Researcher: The target is a DUF4433 domain-containing protein from Hyphomicrobiales.

Target sequence: MQLFHFSDLGNIAVFTPRPVKVATPQPEGREWLSGPLVWAIDDWHAPMYLFPRACPRVFAWPTEATTPPDRQAFNAITSCRMVAHIEKRWFDRLSRAKLFRYTLPADGFEQVGDTDGLWVSREAVTPTDVDRITDIPRALEKAGVELRILPSLQTLQPLWSTSLHVSAIRMHNSGH

Starting minibinder: MKFKEEKEFFFELFDFLFEQFIQALDELIKLNPKGDPEGIEIAREKVKRVIKKMRNFGLEHGVDQAQN

A model of the two together, with the target as the first chain:
């Protein structure tokens, strides 16, 4: 199993556990998820973070919990495994951005998201490799992700009413 | 620096998810516990899906707030 951490910075020697700035309610027995932690994503879900850190984006994909009508609707609009949406104002920035993918040893990581592919470590982590990514749209295509460019992500609110998995990242930057 | 737009869309989405939860819960409540077992199970699964979306939204927001 490979775990990754994406950064705009290419010179990170060690990932040190960092506190979560906004407390998220945690299940009983998992209070340690409030931090400090090192965050990582698995390979299948990695495309969600294959973006400049500040770039707002919305992903959707079918899961085992997705109803047949919603799965059929998804398959009617794309042959890709995932659809990613960004705002039009971000496409040039995305196309020109440089991004660094750090490979992390999986030892000591625990999975915290059941459909997000998110993993955490309570210990500092030294990456085993780093890859520079300079053509993000091409990298998304190779990962089986259809990238869609929209005037606004706000029109995607109805996605959350479907049985598709939906992830929203950096939404506080939407419209900027 | 202005603070308004960063908070507005995030909270609009959270409010929408909360309304989806209330609607799903209302659907489940209206299906008399003994009236329609298949319908009740469908409504329970919808509630579970909305709860999962709310949990994922919170988790992903927490990741967004972490420093790299």
């Amino acid at each position: 199993m490979q775990l990754f951490h994406f950064s705009d910075l290419g010179n990170i020697a060690v990932f040190t556990p960092r506190p979560v700035k906004v407390a998220t309610p945690q299940p009983e027995g998992r209070e340690w998820l409030s931090g400090p932690l090192v965050w990582a994503i698995d390979d299948w879900h990695a495309p969600m973070y294959l973006f400049p850190r500040a770039c707002p984006r919305v992903f959707a994909w079918p899961t085992e919990a997705t109803t047949p009508p919603d799965r059929q609707a998804f398959n009617a609009i794309t042959s890709c495994r995932m659809v990613a949406h960004i705002e039009k104002r971000w496409f040039d920035r995305l196309s020109r951005a440089k991004l660094f993918r750090y490979t992390l040893p999986a030892d000591g990581f625990e999975q915290v998201g059941d459909t997000d592919g998110l993993w955490v470590s309570r210990e500092a982590v030294t990456p085993t490799d780093v890859d520079r990514i300079t053509d993000i749209p091409r990298a998304l295509e190779k990962a089986g992700v259809e990238l869609r460019i929209l005037p606004s992500l706000q029109t995607l609110q109805p996605l959350w009413s479907t049985s598709l998995h939906v992830s929203a990242i950096r939404m506080h930057n939407s419209g900027h | 620096m202005k603070f308004k737009e960063e908070k507005e869309f995030f909270f609009e989405l959270f409010d929408f998810l909360f309304e989806q939860f209330i609607q799903a819960l209302d659907e489940l409540i209206k299906l008399n516990p003994k009236g329609d077992p298949e319908g009740i199970e469908i409504a329970r699964e919808k509630v579970k899906r909305v709860i999962k979306k709310m949990r994922n939204f919170g988790l992903e927001h927490g990741v967004d707030q972490a420093q790299n």

Modeller: Every structure and outcome here is a computed prediction, not a laboratory measurement.

Researcher: If p.Val63Lys + p.Asp64Glu were made in the binder, would predicted binding suffer?

Modeller: Yes, it would, so the start remains the reference. In the binder's second helix, Lys63 lies against target Trp39, Tyr49 and Leu118, as valine does. The longer Glu64 keeps the backbone hydrogen bonds to target Arg170 but loses the salt bridge, a possible cause.

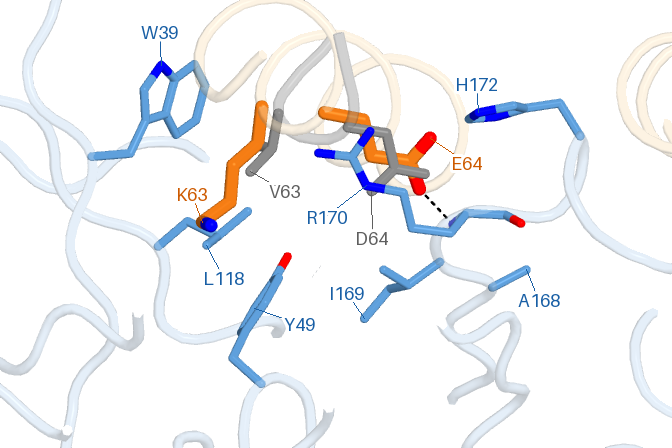
Binder p.Val63Lys + p.Asp64Glu by target Trp39, Tyr49 and Arg170, with old side chains gray, new ones orange and target residues blue. Throughout, dashed lines are the polar contacts of just the one model drawn; the text goes by what most predictions agree on, which may be fewer bonds.

Researcher: Is predicted binding preserved with p.Arg49Pro + p.Glu60Phe?

Modeller: No, it falls sharply, and the binder has no reliable placement. Arg49 normally touches target Ser163, and Glu60 hydrogen-bonds to target Ser167 and the Ala168 backbone. Phenylalanine cannot make those bonds, and proline may disrupt the helix.

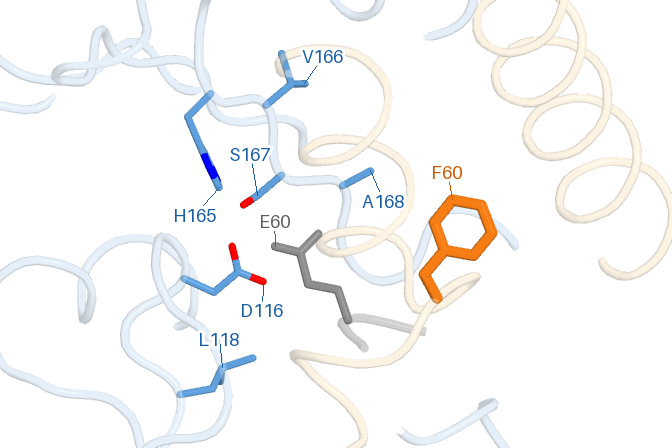
Binder p.Glu60Phe, overlaid on the reference pose, near target Ser167 and Ala168.

Researcher: Is predicted binding diminished with p.Gly62Gln + p.Val63Lys?

Modeller: No, it is enhanced, and this becomes the reference. Gly62 only grazes the target, whereas Gln62 meets target Val20 and Trp39 and hydrogen-bonds to Gln26 and the Leu33 backbone. Lys63 keeps valine's partners, so filling the space at 62 seems the likelier benefit.

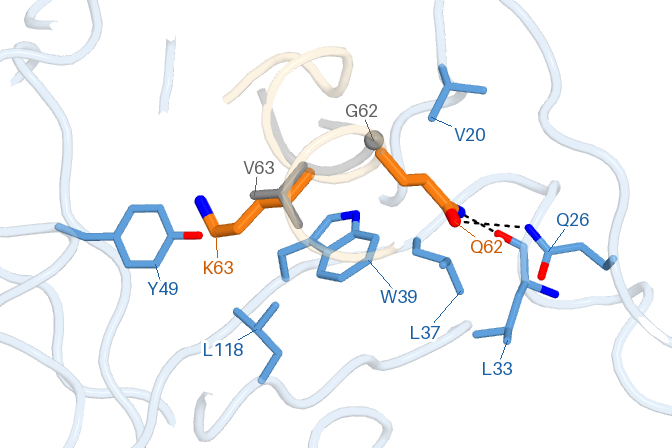
Binder p.Gly62Gln + p.Val63Lys among target Val20, Gln26, Leu33 and Trp39.

Researcher: Would p.Leu13Phe + p.Glu60Asp hurt modelled binding?

Modeller: No, it would hold steady, and the reference stays. Phe13, in the first helix, covers target Trp160 as leucine does. Asp60 retains glutamate's bonds to target Ser167 and Ala168, and its potentially repulsive closeness to Asp116.

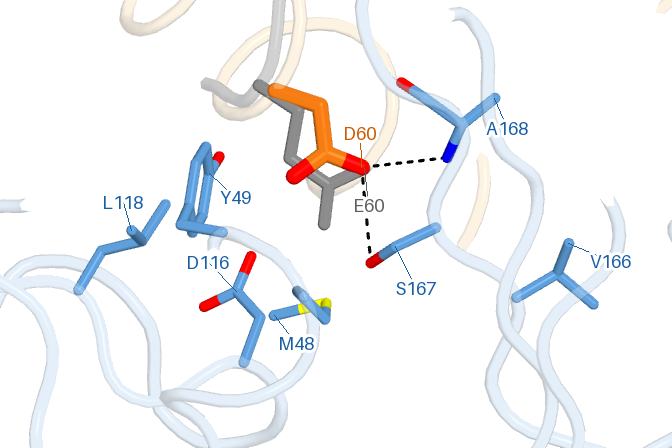
Binder p.Glu60Asp near target Asp116, Ser167 and Ala168.

Researcher: Does p.Arg49Gln + p.Gln67Ala preserve predicted binding?

Modeller: Yes, essentially, so neither edit is adopted. Gln49 still touches target Ser163 and hydrogen-bonds to the backbone of target Ala65, which arginine rests against. Position 67, in the binder's tail, makes only glancing contact either way.

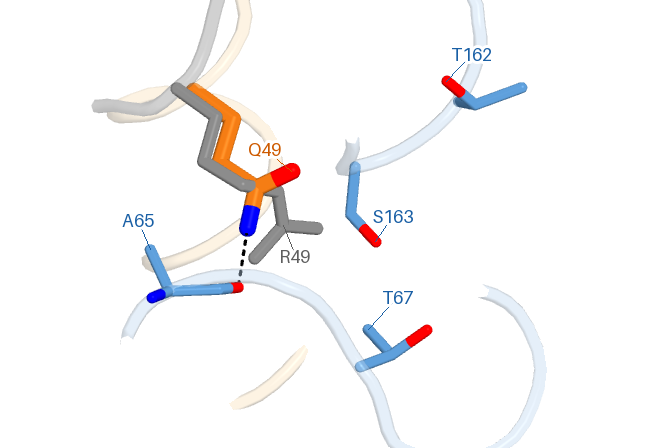
Binder p.Arg49Gln beside target Ala65 and Ser163.

Researcher: Does p.Phe9Glu + p.Gln62Asp diminish predicted binding?

Modeller: Yes, greatly, leaving no dependable pose. The edits replace the ring against target Met171 and the glutamine reaching target Val20 and Trp39. Both put negative charge beside nonpolar groups, so either could be responsible.

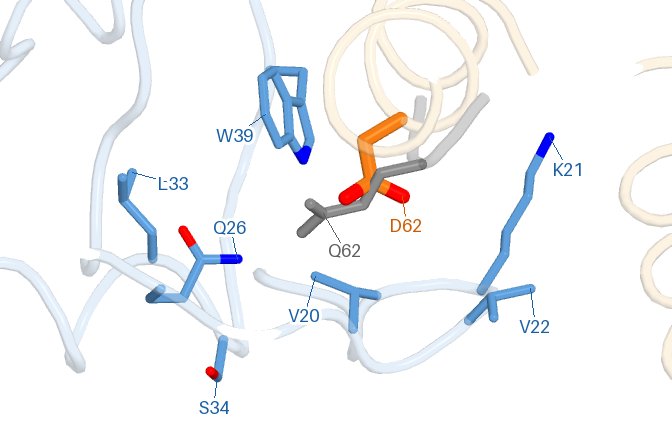
Binder p.Gln62Asp near target Val20, Gln26 and Trp39.

Researcher: If p.Glu5Gln + p.Phe16Met were made, would expected binding suffer?

Modeller: Yes, severely. Position 5 scarcely reaches the target with either residue. Phe16 spans target Gln157 and Trp160, but Met16 keeps only Trp160. The binder shifts and its Leu17 leaves that tryptophan, suggesting the flat ring helps seat the first helix.

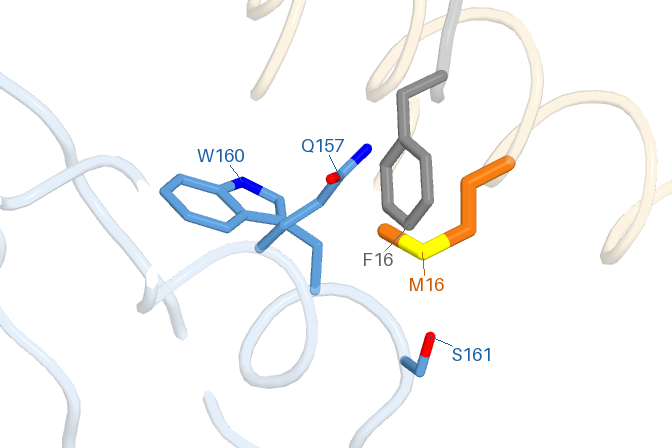
Binder p.Phe16Met beside target Gln157 and Trp160.

Researcher: Is predicted binding preserved with p.Leu17Val + p.Arg49Gln?

Modeller: No, it is much reduced. The shorter Val17 loses target Trp160, the pose moves, and binder Leu13 loses Trp160 too. Gln49 keeps target Ser163 and was tolerated earlier, so suspicion falls on valine.

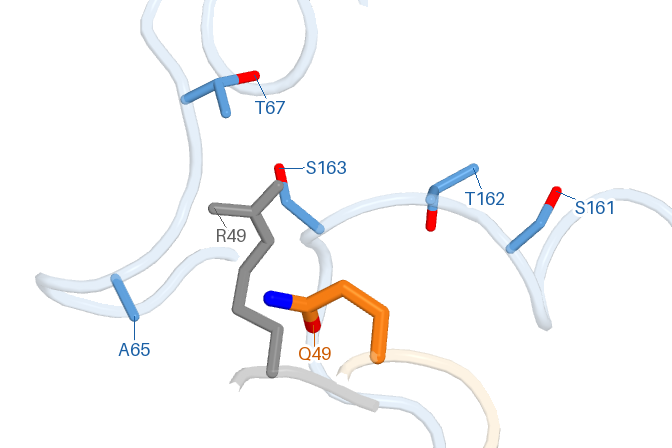
Binder p.Arg49Gln near target Thr162 and Ser163.

Researcher: Is predicted binding diminished with p.Ala66Gln + p.Asn68Asp?

Modeller: No, it improves, giving a new reference. Both old residues only brush the target. Gln66 hydrogen-bonds to target Trp39 and the backbones of Arg18, Pro19 and Leu37, while Asp68 forms a salt bridge with target Arg53. Both plausibly secure the binder's loosely engaged end.

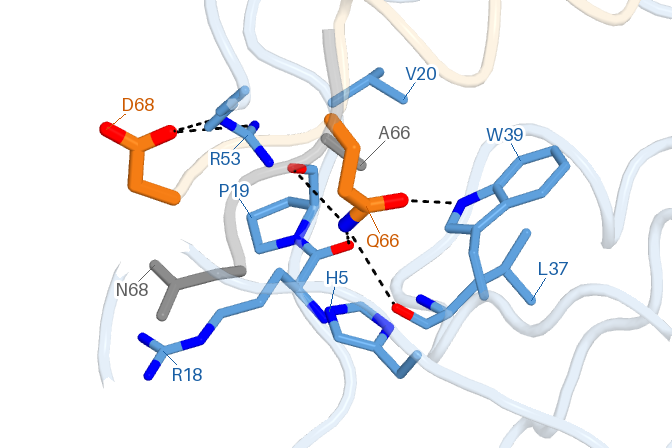
Binder p.Ala66Gln + p.Asn68Asp among target Arg18, Pro19, Trp39 and Arg53.

Researcher: Would modelled binding suffer with p.Phe16Tyr + p.Asp64Gly?

Modeller: Yes, it would. Tyr16 keeps target Gln157 and Trp160 and adds a hydrogen bond to Ser161. Gly64 gives up the packing against target Ile169 and Arg170 and the salt bridge. Glycine also destabilizes helices, making it the likelier cause.

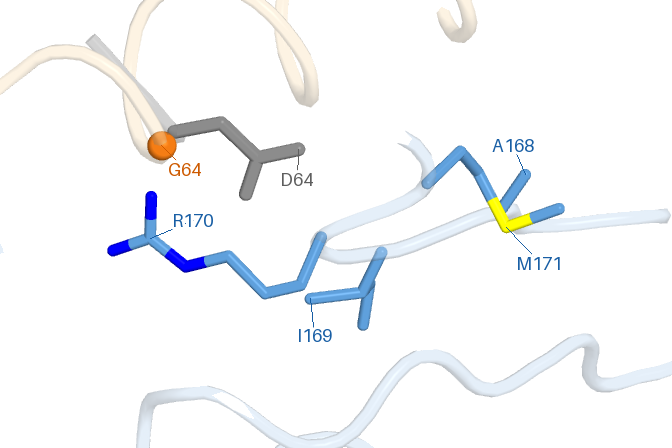
Binder p.Asp64Gly beside target Ile169 and Arg170.

Researcher: Does predicted binding survive p.Lys53Trp + p.Gln65Phe?

Modeller: No, it drops steeply, with no trustworthy pose. Lys53 lies along target Trp160 and hydrogen-bonds to the backbones of Thr162 and Leu164, which a bulky tryptophan probably cannot reproduce. Gln65 bonds to target Lys21 through its backbone, so phenylalanine's effect is less clear.

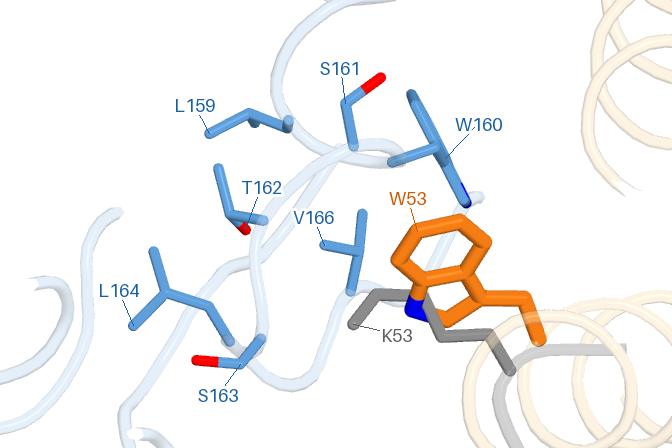
Binder p.Lys53Trp near target Trp160, Thr162 and Leu164.

Researcher: Does p.Gln20Tyr + p.Gln67Glu diminish predicted binding?

Modeller: Yes, it does. Tyr20 adds a backbone bond at target Ser161, which glutamine only touches. In this reference, Gln67 hydrogen-bonds to target Pro19 and Val20, but Glu67 merely contacts Lys21. The first helix also sheds contacts, so the cause may be shared.

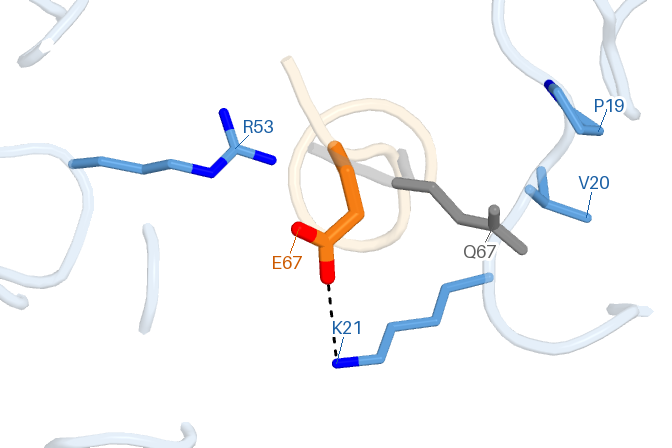
Binder p.Gln67Glu by target Pro19, Val20 and Lys21.

Researcher: If p.Asn56Ile + p.Asp68Gln were made, would predicted binding suffer?

Modeller: No, it would improve, and this becomes the reference. Ile56 exchanges a hydrogen bond to target Thr115 for packing against Thr115 and His165. Gln68 leaves target Arg53 to settle against Ile12, Phe15 and Arg18, its backbone bonding to target His5 and Ser7. Closer packing at either site may outweigh the lost polar links.

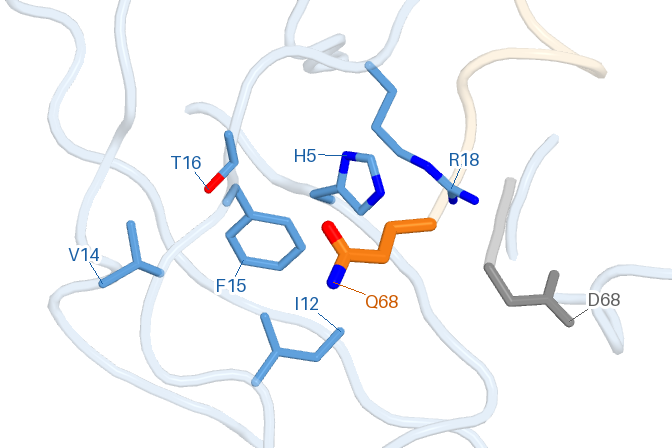
Binder p.Asp68Gln, with the old binder overlaid on the new pose, near target His5, Ile12, Phe15 and Arg18.

Researcher: Is modelled binding preserved with p.Glu6Ile + p.Leu59Ile?

Modeller: No, it is greatly reduced. Position 6 moves from target His176 to His172 and Asn173. Ile59 keeps target Val112 and trades Asp114 for Trp39. These modest changes don't explain so large a drop.

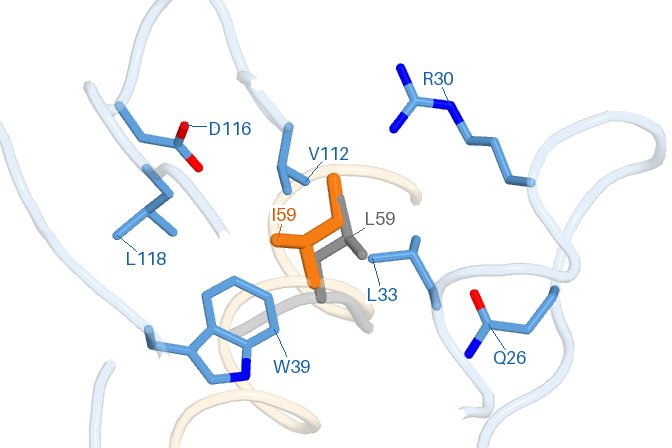
Binder p.Leu59Ile near target Trp39 and Val112.

Researcher: Is predicted binding diminished with p.Lys52Gly + p.Gln62Leu?

Modeller: No, it is about level, and the reference stands. Lys52 hardly reaches target Asp114, so glycine has little contact to lose. Leu62 keeps target Val20 and rests against Leu33 instead of hydrogen-bonding to it. Occupying this space may matter more than that bond.

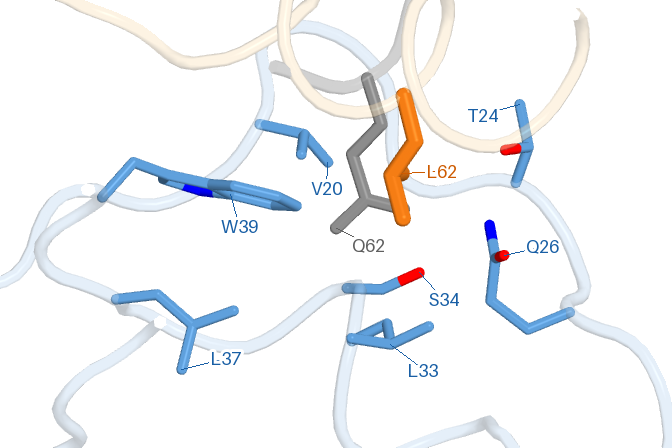
Binder p.Gln62Leu beside target Val20 and Leu33.

Researcher: Would p.Glu5Arg + p.Leu59Ile hurt expected binding?

Modeller: No, it would hold steady, leaving the reference unchanged. Neither residue at 5 engages the target consistently, and Ile59 again meets target Trp39 and Val112. That tolerance points to p.Glu6Ile in the earlier drop.

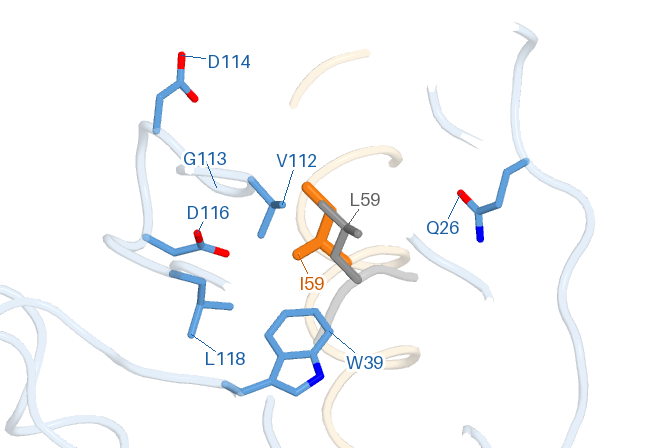
Binder p.Leu59Ile by target Trp39, Val112 and Asp114.

Researcher: Is predicted binding preserved with p.Glu6Ile + p.Asp64Glu?

Modeller: No, it falls a long way. Ile6 loses target His176 without finding a stable partner, and binder Phe9 leaves target Leu153 and Gln154. Glu64 keeps aspartate's contacts with target Ile169 and Arg170. Both edits appear in earlier weaker designs, so neither can be singled out.

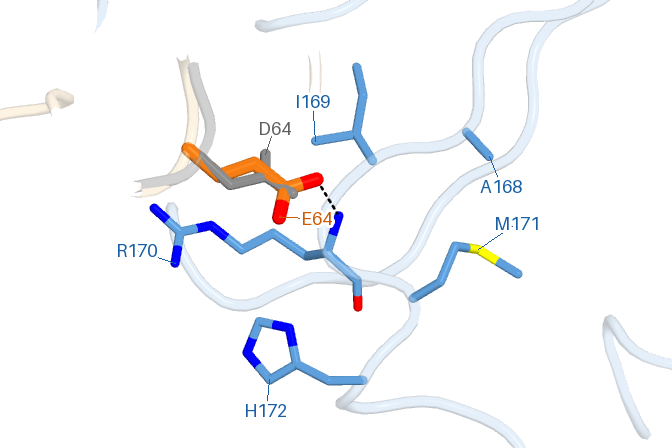
Binder p.Asp64Glu beside target Ile169 and Arg170.

Researcher: Which design is best overall?

Modeller: The one carrying p.Asn56Ile + p.Gly62Gln + p.Val63Lys + p.Ala66Gln + p.Asn68Gln relative to the start. Its interface is confidently modelled and its predicted binding is far better.

Final sequence: MKFKEEKEFFFELFDFLFEQFIQALDELIKLNPKGDPEGIEIAREKVKRVIKKMRIFGLEHQKDQQQQ

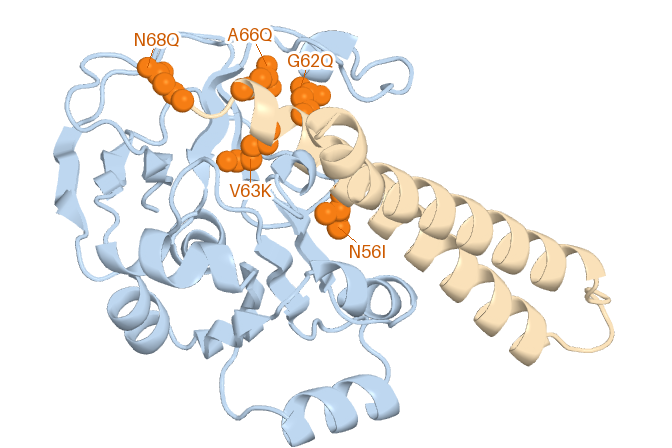
The final complex, with the target pale blue, the binder pale orange and side chains that differ from the start as orange spheres.

Researcher: What does this target want from a binder?

Modeller: With edits always paired, individual preferences are inferences. In the binder's first helix, the predictions favor large nonpolar residues: Phe9 against target Met171, and leucine or phenylalanine at 13, a ring at 16 and Leu17 around target Trp160.

In the second helix, they favor Lys53 reaching the target backbone, Ile56 against target Thr115 and His165, leucine or isoleucine at 59, an acid at 60 bonding to target Ser167, and Asp64 at target Arg170. Glutamine or leucine suits 62, and lysine fits at 63. Glutamines at 66 to 68 fasten the binder's end to the target's early strand and loop.

They disfavor designs with isoleucine at 6, acids at 9 and 62, methionine at 16, valine at 17, proline at 49, bulky rings at 53 or 60, glutamate or glycine at 64, or glutamate at 67.